Mutating a minibinder against a Cerasicoccus lipoprotein-sorting protein

The surface this binder covers is a stretch of β-strands and adjoining loops on the outer membrane lipoprotein-sorting protein from Cerasicoccus, where hydrophobic side chains lie among hydroxyl and acidic groups. The 85-residue minibinder meets it mainly through helices 3 and 4. Every structure and outcome here is computed, and none rests on a binding measurement.

Target sequence: MKYSLLGLLLACCLLATGFRPVSPEDRARELIQRTEGHFGIREHAELYRYVRATSDGEIYDGHMLIIFRYEKDEVNGVFRLLPDNDNEGVTLISQQLPGKLPALGVYDHNKDTGGPVETEELHQKLGDTDWFFEGIYDDDKNPWTYRNTGSITYRGTSADVIEATYSDKRLKDAVGYDHRRILIRQSDDQPLSSEFYNSEGQLIYVIDLLGSEHFEYQGKEQARTKQLQLIDFDAGSTTVFTRIRSNWNPQLPADIFELDFAPKWDKSTDDMVVSKLLRDQPAN

Starting binder: SKEEVLEKLEELMKRAKASNDPKEILSLAKQILDIARNSPEIPLDLQKEFAFFYGELQFKLIGNPEAIKELREAWEELKEKIRNQ

Backbone model:
Amino acid sequence: MKYSLLGLLLACCLLATGFRPVSPEDRARELIQRTEGHFGIREHAELYRYVRATSDGEIYDGHMLIIFRYEKDEVNGVFRLLPDNDNEGVTLISQQLPGKLPALGVYDHNKDTGGPVETEELHQKLGDTDWFFEGIYDDDKNPWTYRNTGSITYRGTSADVIEATYSDKRLKDAVGYDHRRILIRQSDDQPLSSEFYNSEGQLIYVIDLLGSEHFEYQGKEQARTKQLQLIDFDAGSTTVFTRIRSNWNPQLPADIFELDFAPKWDKSTDDMVVSKLLRDQPAN
Amino acid sequence: SKEEVLEKLEELMKRAKASNDPKEILSLAKQILDIARNSPEIPLDLQKEFAFFYGELQFKLIGNPEAIKELREAWEELKEKIRNQ
């Protein structure tokens, strides 16, 4: 016999443990996990300016605070549409425990109404923007079935492609789409685009990265969103968000992340958060 | 050829984005619609580019409700073509 039994067994173990291709589903999970924009950041806050144009020629503009805190086993978020001369604002708070869908609470300060977001409301938009409530969920924790379907060139860069869908029909019906196609840039794991399709394979909505920037935090280079475009193909409505201030360690009070704080969010809360933000450099 | 059609569409969209004349923008949008209507199938990547193009032109035509109305009408025709293919 030309080969030892030990040598053959070792070779089989290496083939069984180290050299098999990763399944498309496991690859997709790995890719999505890499897109977490908080690698080493436990809390961050950003101020965005947004402009929305609708199909009937109306223009909405304003400012939105986005705040996240990552603790041990929770991801908590705030999405605050700031008041202006024409509106009192909207506050959405999310709380996500491991293995659960986020609990969302929304309060519309113009109507003095609000409460928990029900499953059937997930296709509704946040205030006067094109951002759907389901789009608030942390992609890493969404109960999707998903798989890596290959790679493409997108806007001059290589991207991995993930197809994602909810397997629960009730949830699929509530979110108003059949599946997403998510493009993730290979060089830095930045999500470039999320395309939403109906059951007939027609494109109905897109979230697209218009700009990003790299920065250093705690000795690590990170990629952060600078500008997003949201397009509702069916409604003919589009919203552009541009980040104008940020802080990656704002040290905000814990009570602003409680769901029942949404009705209490006011101008003094806005001023406190904004006072902690640093001005971003203008885009060229 | 397919490549020539794609190059023409990209050129027309680029020119419309660069224009500040509402009449030129609408003329280019209508040329795009005519090319798309005569295509046997509009691929998904191009559908996405059309959505971005429409959205960008809405911003350029702010303050011109008649031009936005004509743009919307051209867009509705393109959506109908896409839905029926």
């Amino acid at each position: 016999m030309k080969y030892s039994l030990l040598g053959l067994l070792l070779a089989c173990c290496l083939l069984a443990t180290g050299f098999r291709p990763v399944s498309p589903e496991d690859r997709a999970r790995e890719l999505i996990q890499r897109t977490e924009g908080h690698f080493g950041i436990r809390e961050h806050a950003e101020l965005y300016r947004y402009v929305r144009a609708t199909s009937d020629g109306e223009i909405y503009d304003g400012h939105m605070l986005i705040i996240f805190r990552y603790e041990k086993d929770e991801v908590n978020g705030v999405f605050r549409l700031l008041p202006d001369n024409d509106n009192e604002g909207v506050t959405l708070i999310s709380q996500q425990l491991p293995g659960k869908l986020p609990a969302l609470g929304v309060y519309d300060h113009n109507k003095d109404t609000g409460g928990p977001v029900e499953t059937e409301e997930l296709h509704q938009k946040l205030g006067d923007t094109d951002w759907f409530f389901e789009g608030i969920y942390d992609d890493d924790k969404n109960p999707w079935t998903y798989r890596n379907t290959g790679s493409i060139t997108y806007r001059g860069t290589s991207a991995d492609v993930i197809e994602a869908t909810y397997s629960d029909k009730r949830l699929k019906d509530a979110v108003g789409y059949d599946h997403r196609r998510i493009l993730i840039r290979q060089s830095d794991d930045q999500p470039l685009s999320s395309e939403f399709y109906n059951s007939e394979g027609q494109l109905i909505y897109v979230i697209d990265l218009l700009g990003s920037e790299h920065f250093e935090y705690q000795g690590k280079e990170q990629a952060r969103t600078k500008q997003l475009q949201l397009i509702d193909f069916d409604a003919g409505s589009t919203t552009v968000f541009t980040r104008i201030r940020s802080n990656w360690n704002p040290q905000l009070p814990a009570d602003i992340f409680e769901l029942d704080f949404a009705p209490k969010w006011d101008k003094s809360t806005d001023d406190m958060v904004v006072s902690k933000l640093l001005r971003d450099q203008p885009a060229n | 050829s397919k490549e020539e059609v794609l190059e023409k569409l990209e050129e027309l969209m680029k020119r419309a984005k660069a224009s500040n004349d509402p009449k030129e923008i609408l003329s280019l949008a209508k040329q795009i619609l005519d090319i798309a209507r005569n295509s046997p199938e509009i691929p998904l990547d191009l559908q996405k580019e059309f959505a971005f193009f429409y959205g960008e032109l809405q911003f350029k035509l702010i303050g011109n409700p008649e031009a936005i109305k004509e743009l919307r009408e051209a867009w509705e025709e393109l959506k109908e073509k896409i839905r029926n293919q």

Each variant is made from the baseline, the best design so far, and compared with it.

1. The binder's A29, in helix 2, has no lasting contact with the target. What does A29V do? Prediction: It improves binding, and V29 enters the baseline. Valine makes no steady contact either, though the binder's W75 gains a hydrogen bond to the backbone of target F233. The effect may be indirect, as local contacts do not explain it.

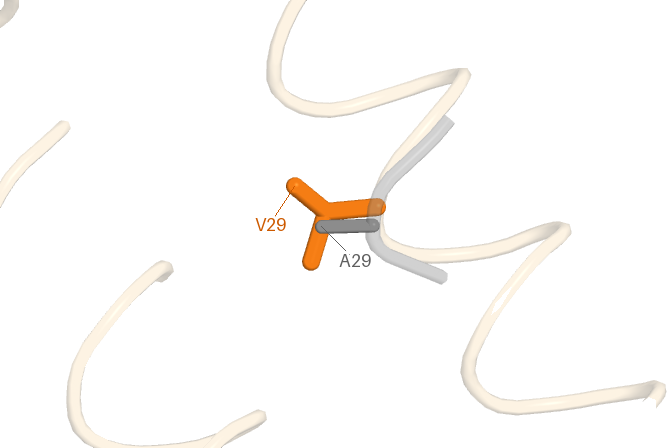
A29V, with no target residue near enough to draw; close-ups show old side chains in gray, new ones in orange and target residues in blue. Only one of the repeated predictions is pictured each time, with dashes for its possible hydrogen bonds; some don't hold up in repeat predictions, and the text doesn't count them.

2. In helix 3, F52 rests against the target's V206, D208 and I231. What comes of adding a hydroxyl with F52Y? Prediction: A loss in binding, so F52 stays. Tyrosine keeps those contacts and hydrogen-bonds to target Y154, S193 and D208. Perhaps these bonds do not repay the cost of stripping water from the polar groups.

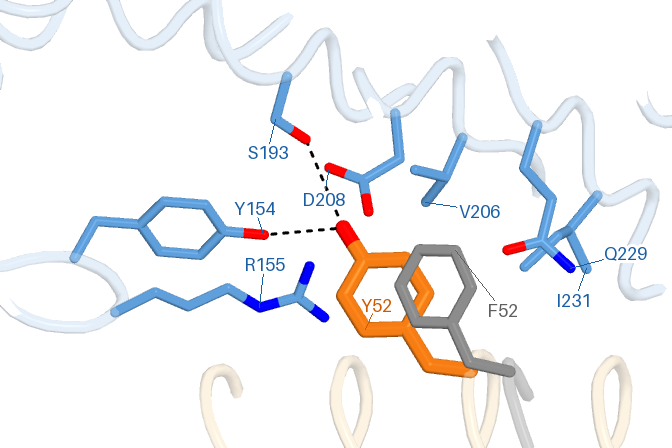
F52Y among target residues including Y154, S193, D208 and I231.

3. Q58, in helix 3, hydrogen-bonds to the backbone of target G236, while R83, in helix 4, contacts target Q202 and forms a salt bridge with D234. How does Q58V with R83H fare? Prediction: A large loss, and the baseline stands. No reliable bound arrangement emerges. Losing polar contacts may be responsible, but neither mutation can be singled out.

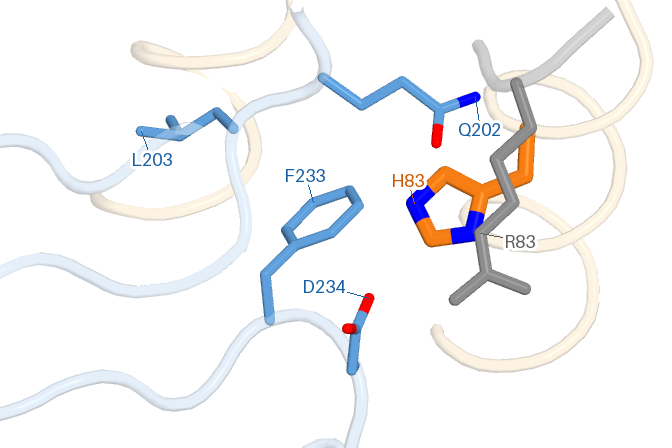
R83H with target Q202, L203, F233 and D234.

4. G55, in helix 3, only grazes target T238. What happens when G55S gives it a side chain? Prediction: Binding improves, and the mutation is kept. Serine hydrogen-bonds to the target's Q229 and T238 and lies against I231. It probably fills a small polar gap, and may also steady the helix relative to glycine.

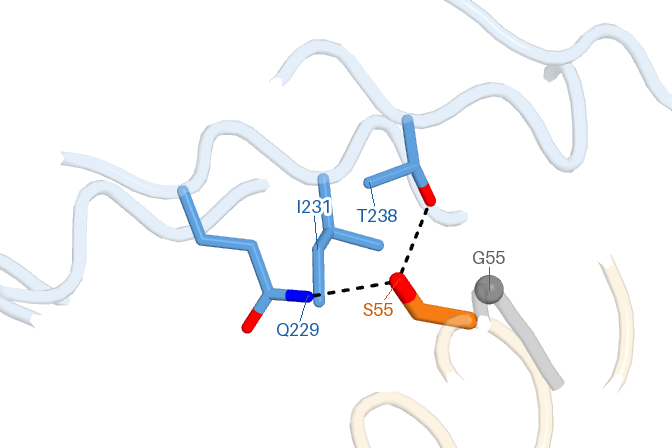
G55S beside target Q229, I231 and T238.

5. K48, in helix 3, hydrogen-bonds to target Y154 and S193, pairs with E195 and runs along L203 and V206. What follows from K48L? Prediction: Binding is severely impaired, and lysine stays. The variant cannot be placed on the target with confidence. Leucine offers hydrocarbon but no charged tip, which this acidic, hydroxyl-rich site seems to need.

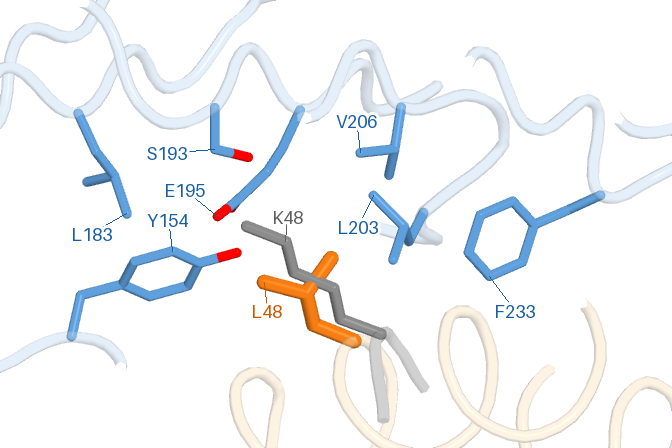
K48L with target residues including Y154, S193 and E195.

6. I62 sits in a binder loop, touching target I59. How does the binder respond to I62P? Prediction: With a gain in binding, so P62 joins the baseline. Proline still touches I59, and the binder's F59 now reaches target R52. Because proline restricts the backbone, it may hold the loop in a suitable shape.

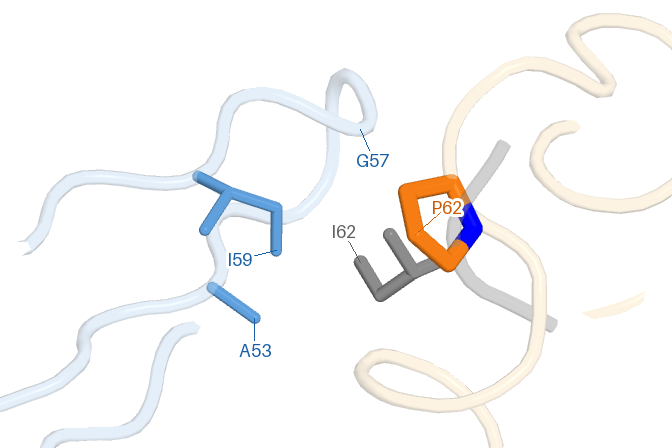
I62P near target A53, G57 and I59.

7. The binder's R83 now leans on target Q202, bonds to the L203 backbone and pairs with D234. What does the charge-preserving R83K do? Prediction: It impairs binding and is dropped. Of those partners, lysine retains only Q202. Charge alone appears insufficient, and arginine's reach and broad tip may matter.

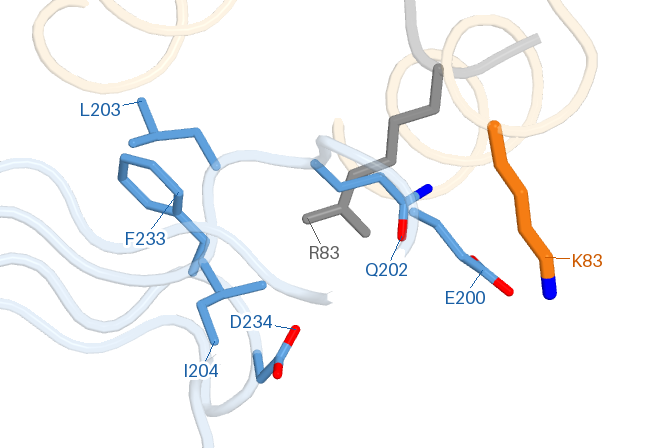
R83K with target residues including Q202, L203 and D234.

8. E76, in helix 4, scarcely meets target D234. What if E76N removes its charge? Prediction: A loss, leaving the baseline as it is. Asparagine has no stable target contact, and the binder's Q47, F52 and F59 each lose some packing. The local contacts give no clear reason, though asparagine's weaker helix preference could contribute.

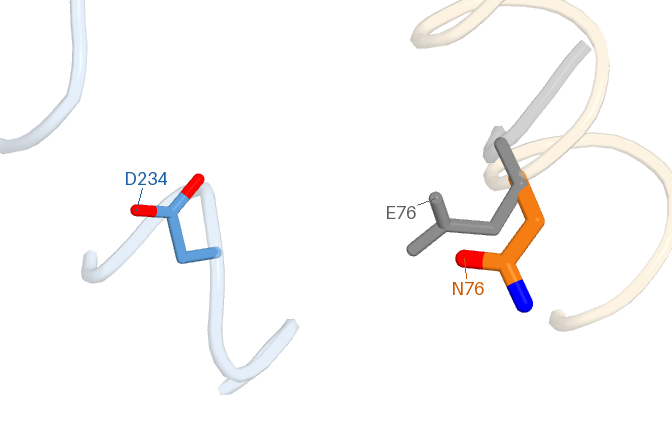
E76N and target D234.

9. Binder Q58 touches target A53 and bonds to the backbones of T54 and G236. Its neighbor F59 covers target V51, R52, A53, T238 and V240. What do Q58N and F59M do together? Prediction: They greatly impair binding, and neither is kept. Asparagine holds only the T54 bond, while methionine keeps the same partners except R52. Shorter reach, the missing ring, or both could be responsible.

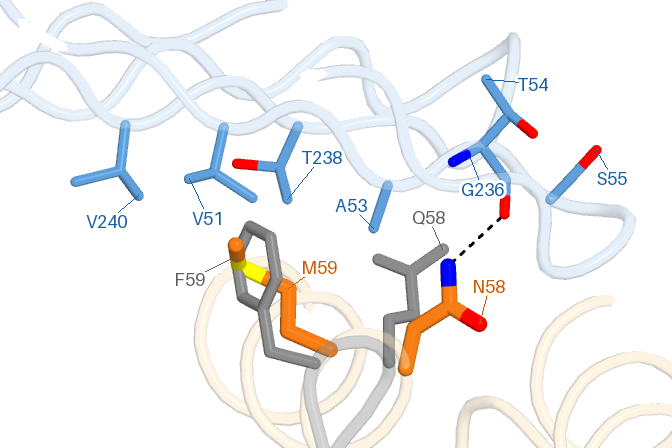
Q58N and F59M with target residues including V51, T54, G236 and V240.

10. A51, in helix 3, nestles against target I231 and F233. How does the larger side chain of A51V fare? Prediction: The loss is large, and alanine remains. Valine meets the same partners, but contacts shift elsewhere along the interface. A branched side chain may be too bulky to let the helix sit as before.

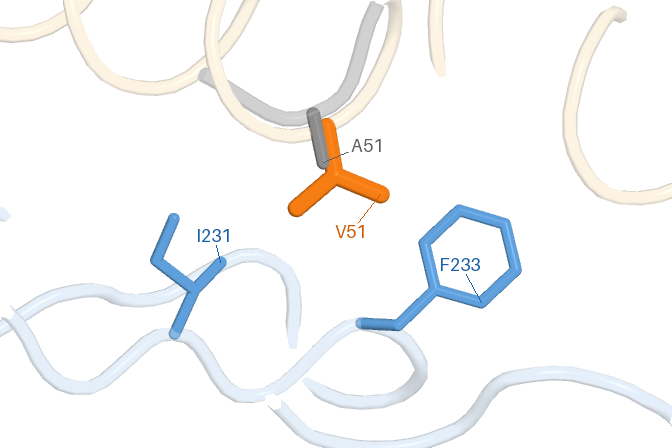
A51V facing target I231 and F233.

11. In helix 3, Q47 touches target L203 and F233, and F59 occupies the patch around target V51 and V240. What is the effect of Q47D with F59W? Prediction: Binding suffers heavily, so the baseline holds. The modelled complex has no dependable arrangement. A charge beside hydrophobic residues or an oversized ring could be the cause, but this variant cannot separate them.

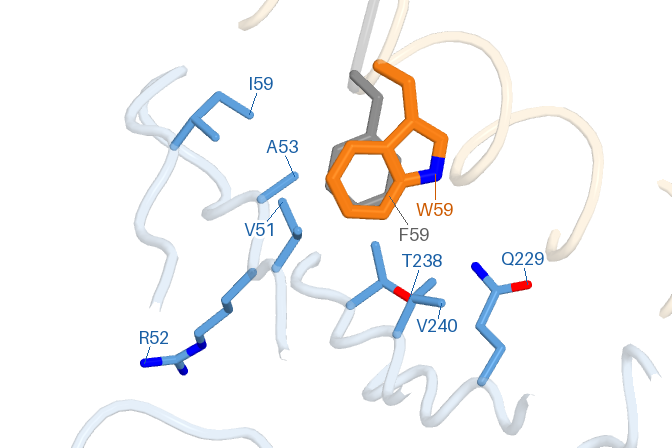
F59W with target residues including V51, A53, T238 and V240.

12. With the binder's S55 and P62 in place, F52 contacts target V206, D208, Q229 and I231. What does F52Y do in this setting? Prediction: It again impairs binding and is set aside. Tyrosine bonds to target Y154 and D208 but gives up V206 and Q229. Burying the hydroxyl may once more cost more than it returns.

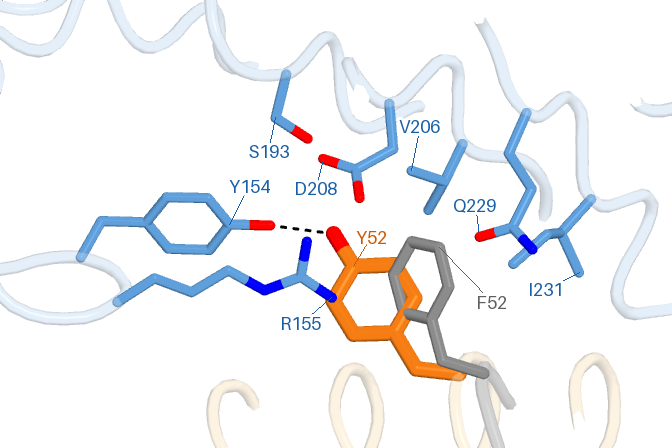
F52Y with target residues including Y154, V206, D208 and Q229.

13. Binder Q58 still bonds to the target backbone at T54 and G236, and F59 still covers the patch around target V51. What about Q58S with F59H? Prediction: A large loss, and both are discarded. Serine merely brushes target A53. Histidine hydrogen-bonds to target T238 but loses A53. The missing backbone bonds and the smaller, more polar ring are both plausible causes.

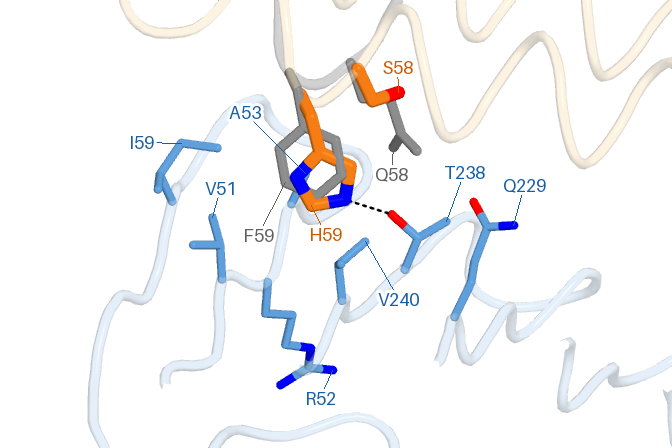
Q58S and F59H with target residues including V51, A53 and T238.

14. In helix 4, I68 touches target G57, and K79 bonds to the backbone of target F233. Where do I68T and K79Q lead? Prediction: To a gain, and both enter the baseline. Threonine contacts target D56 as well as G57, while glutamine hardly reaches F233. A small polar residue may suit that acidic loop, though the credit cannot be assigned to either mutation.

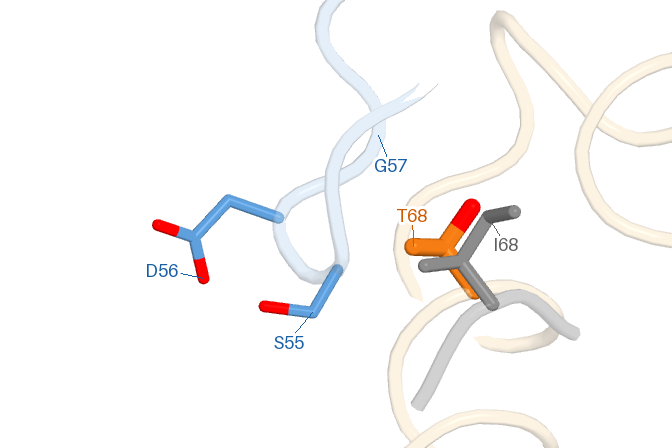
I68T beside target S55, D56 and G57.

15. In this baseline, binder R83 lies against target Q202 and bonds to it through its own backbone. What does R83S bring? Prediction: A steep loss in binding, so arginine stays. Serine keeps the backbone bond and adds a side-chain bond, but the packing on Q202 disappears, as does that of binder L44 on target Y197. Arginine's length seems to matter even without the salt bridge to target D234.

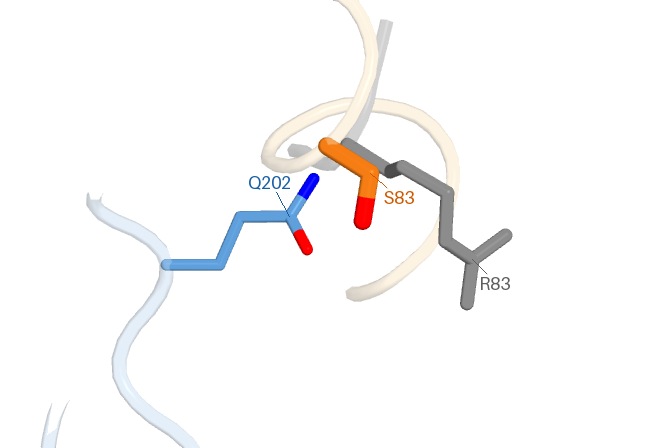
R83S and target Q202.

16. Binder Q47 now only skims target L203 and F233. What happens with the large ring of Q47W? Prediction: Binding is impaired, and glutamine is retained. Tryptophan settles against F233, and binder Q79 gains a bond to that residue's backbone. These added contacts do not account for the loss.

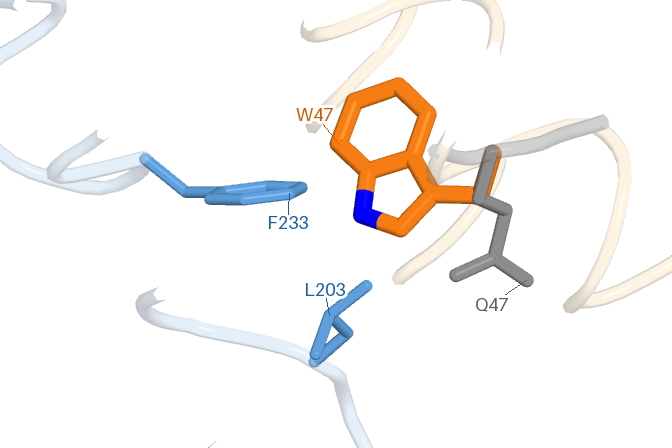
Q47W near target L203 and F233.

The best design is variant 14, which carries A29V, G55S, I62P, I68T and K79Q. Together they are predicted to improve binding greatly over the start.

Final binder: SKEEVLEKLEELMKRAKASNDPKEILSLVKQILDIARNSPEIPLDLQKEFAFFYSELQFKLPGNPEATKELREAWEELQEKIRNQ

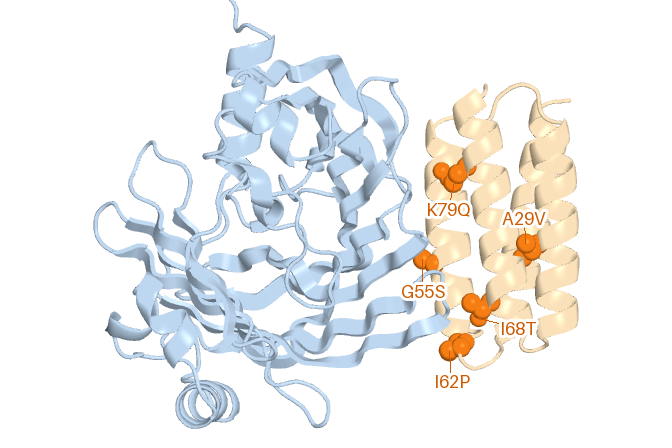
The final complex, with the target in pale blue, the binder in pale orange and side chains that differ from the start as orange spheres.

What, then, does this target want? The predictions favor an interface built around binder helix 3. Lysine at 48 serves the target's E195, D208, Y154 and S193. A small alanine at 51 and a phenylalanine at 52 fit against target I231, and serine at 55 supplies a hydroxyl for target Q229. Glutamine at 58 reaches the target backbone, and phenylalanine at 59 covers the hydrophobic patch, although these positions are tested only in paired mutations.

Beyond that helix, the predictions favor valine at 29, proline at 62, threonine at 68 together with glutamine at 79, glutamate at 76 and arginine at 83. They disfavor swapping the charge at 48 for hydrocarbon, adding bulk at 47 or 51, putting a hydroxyl on the ring at 52 and shortening 83. As F52Y and R83S show, a new hydrogen bond can still come with a predicted loss.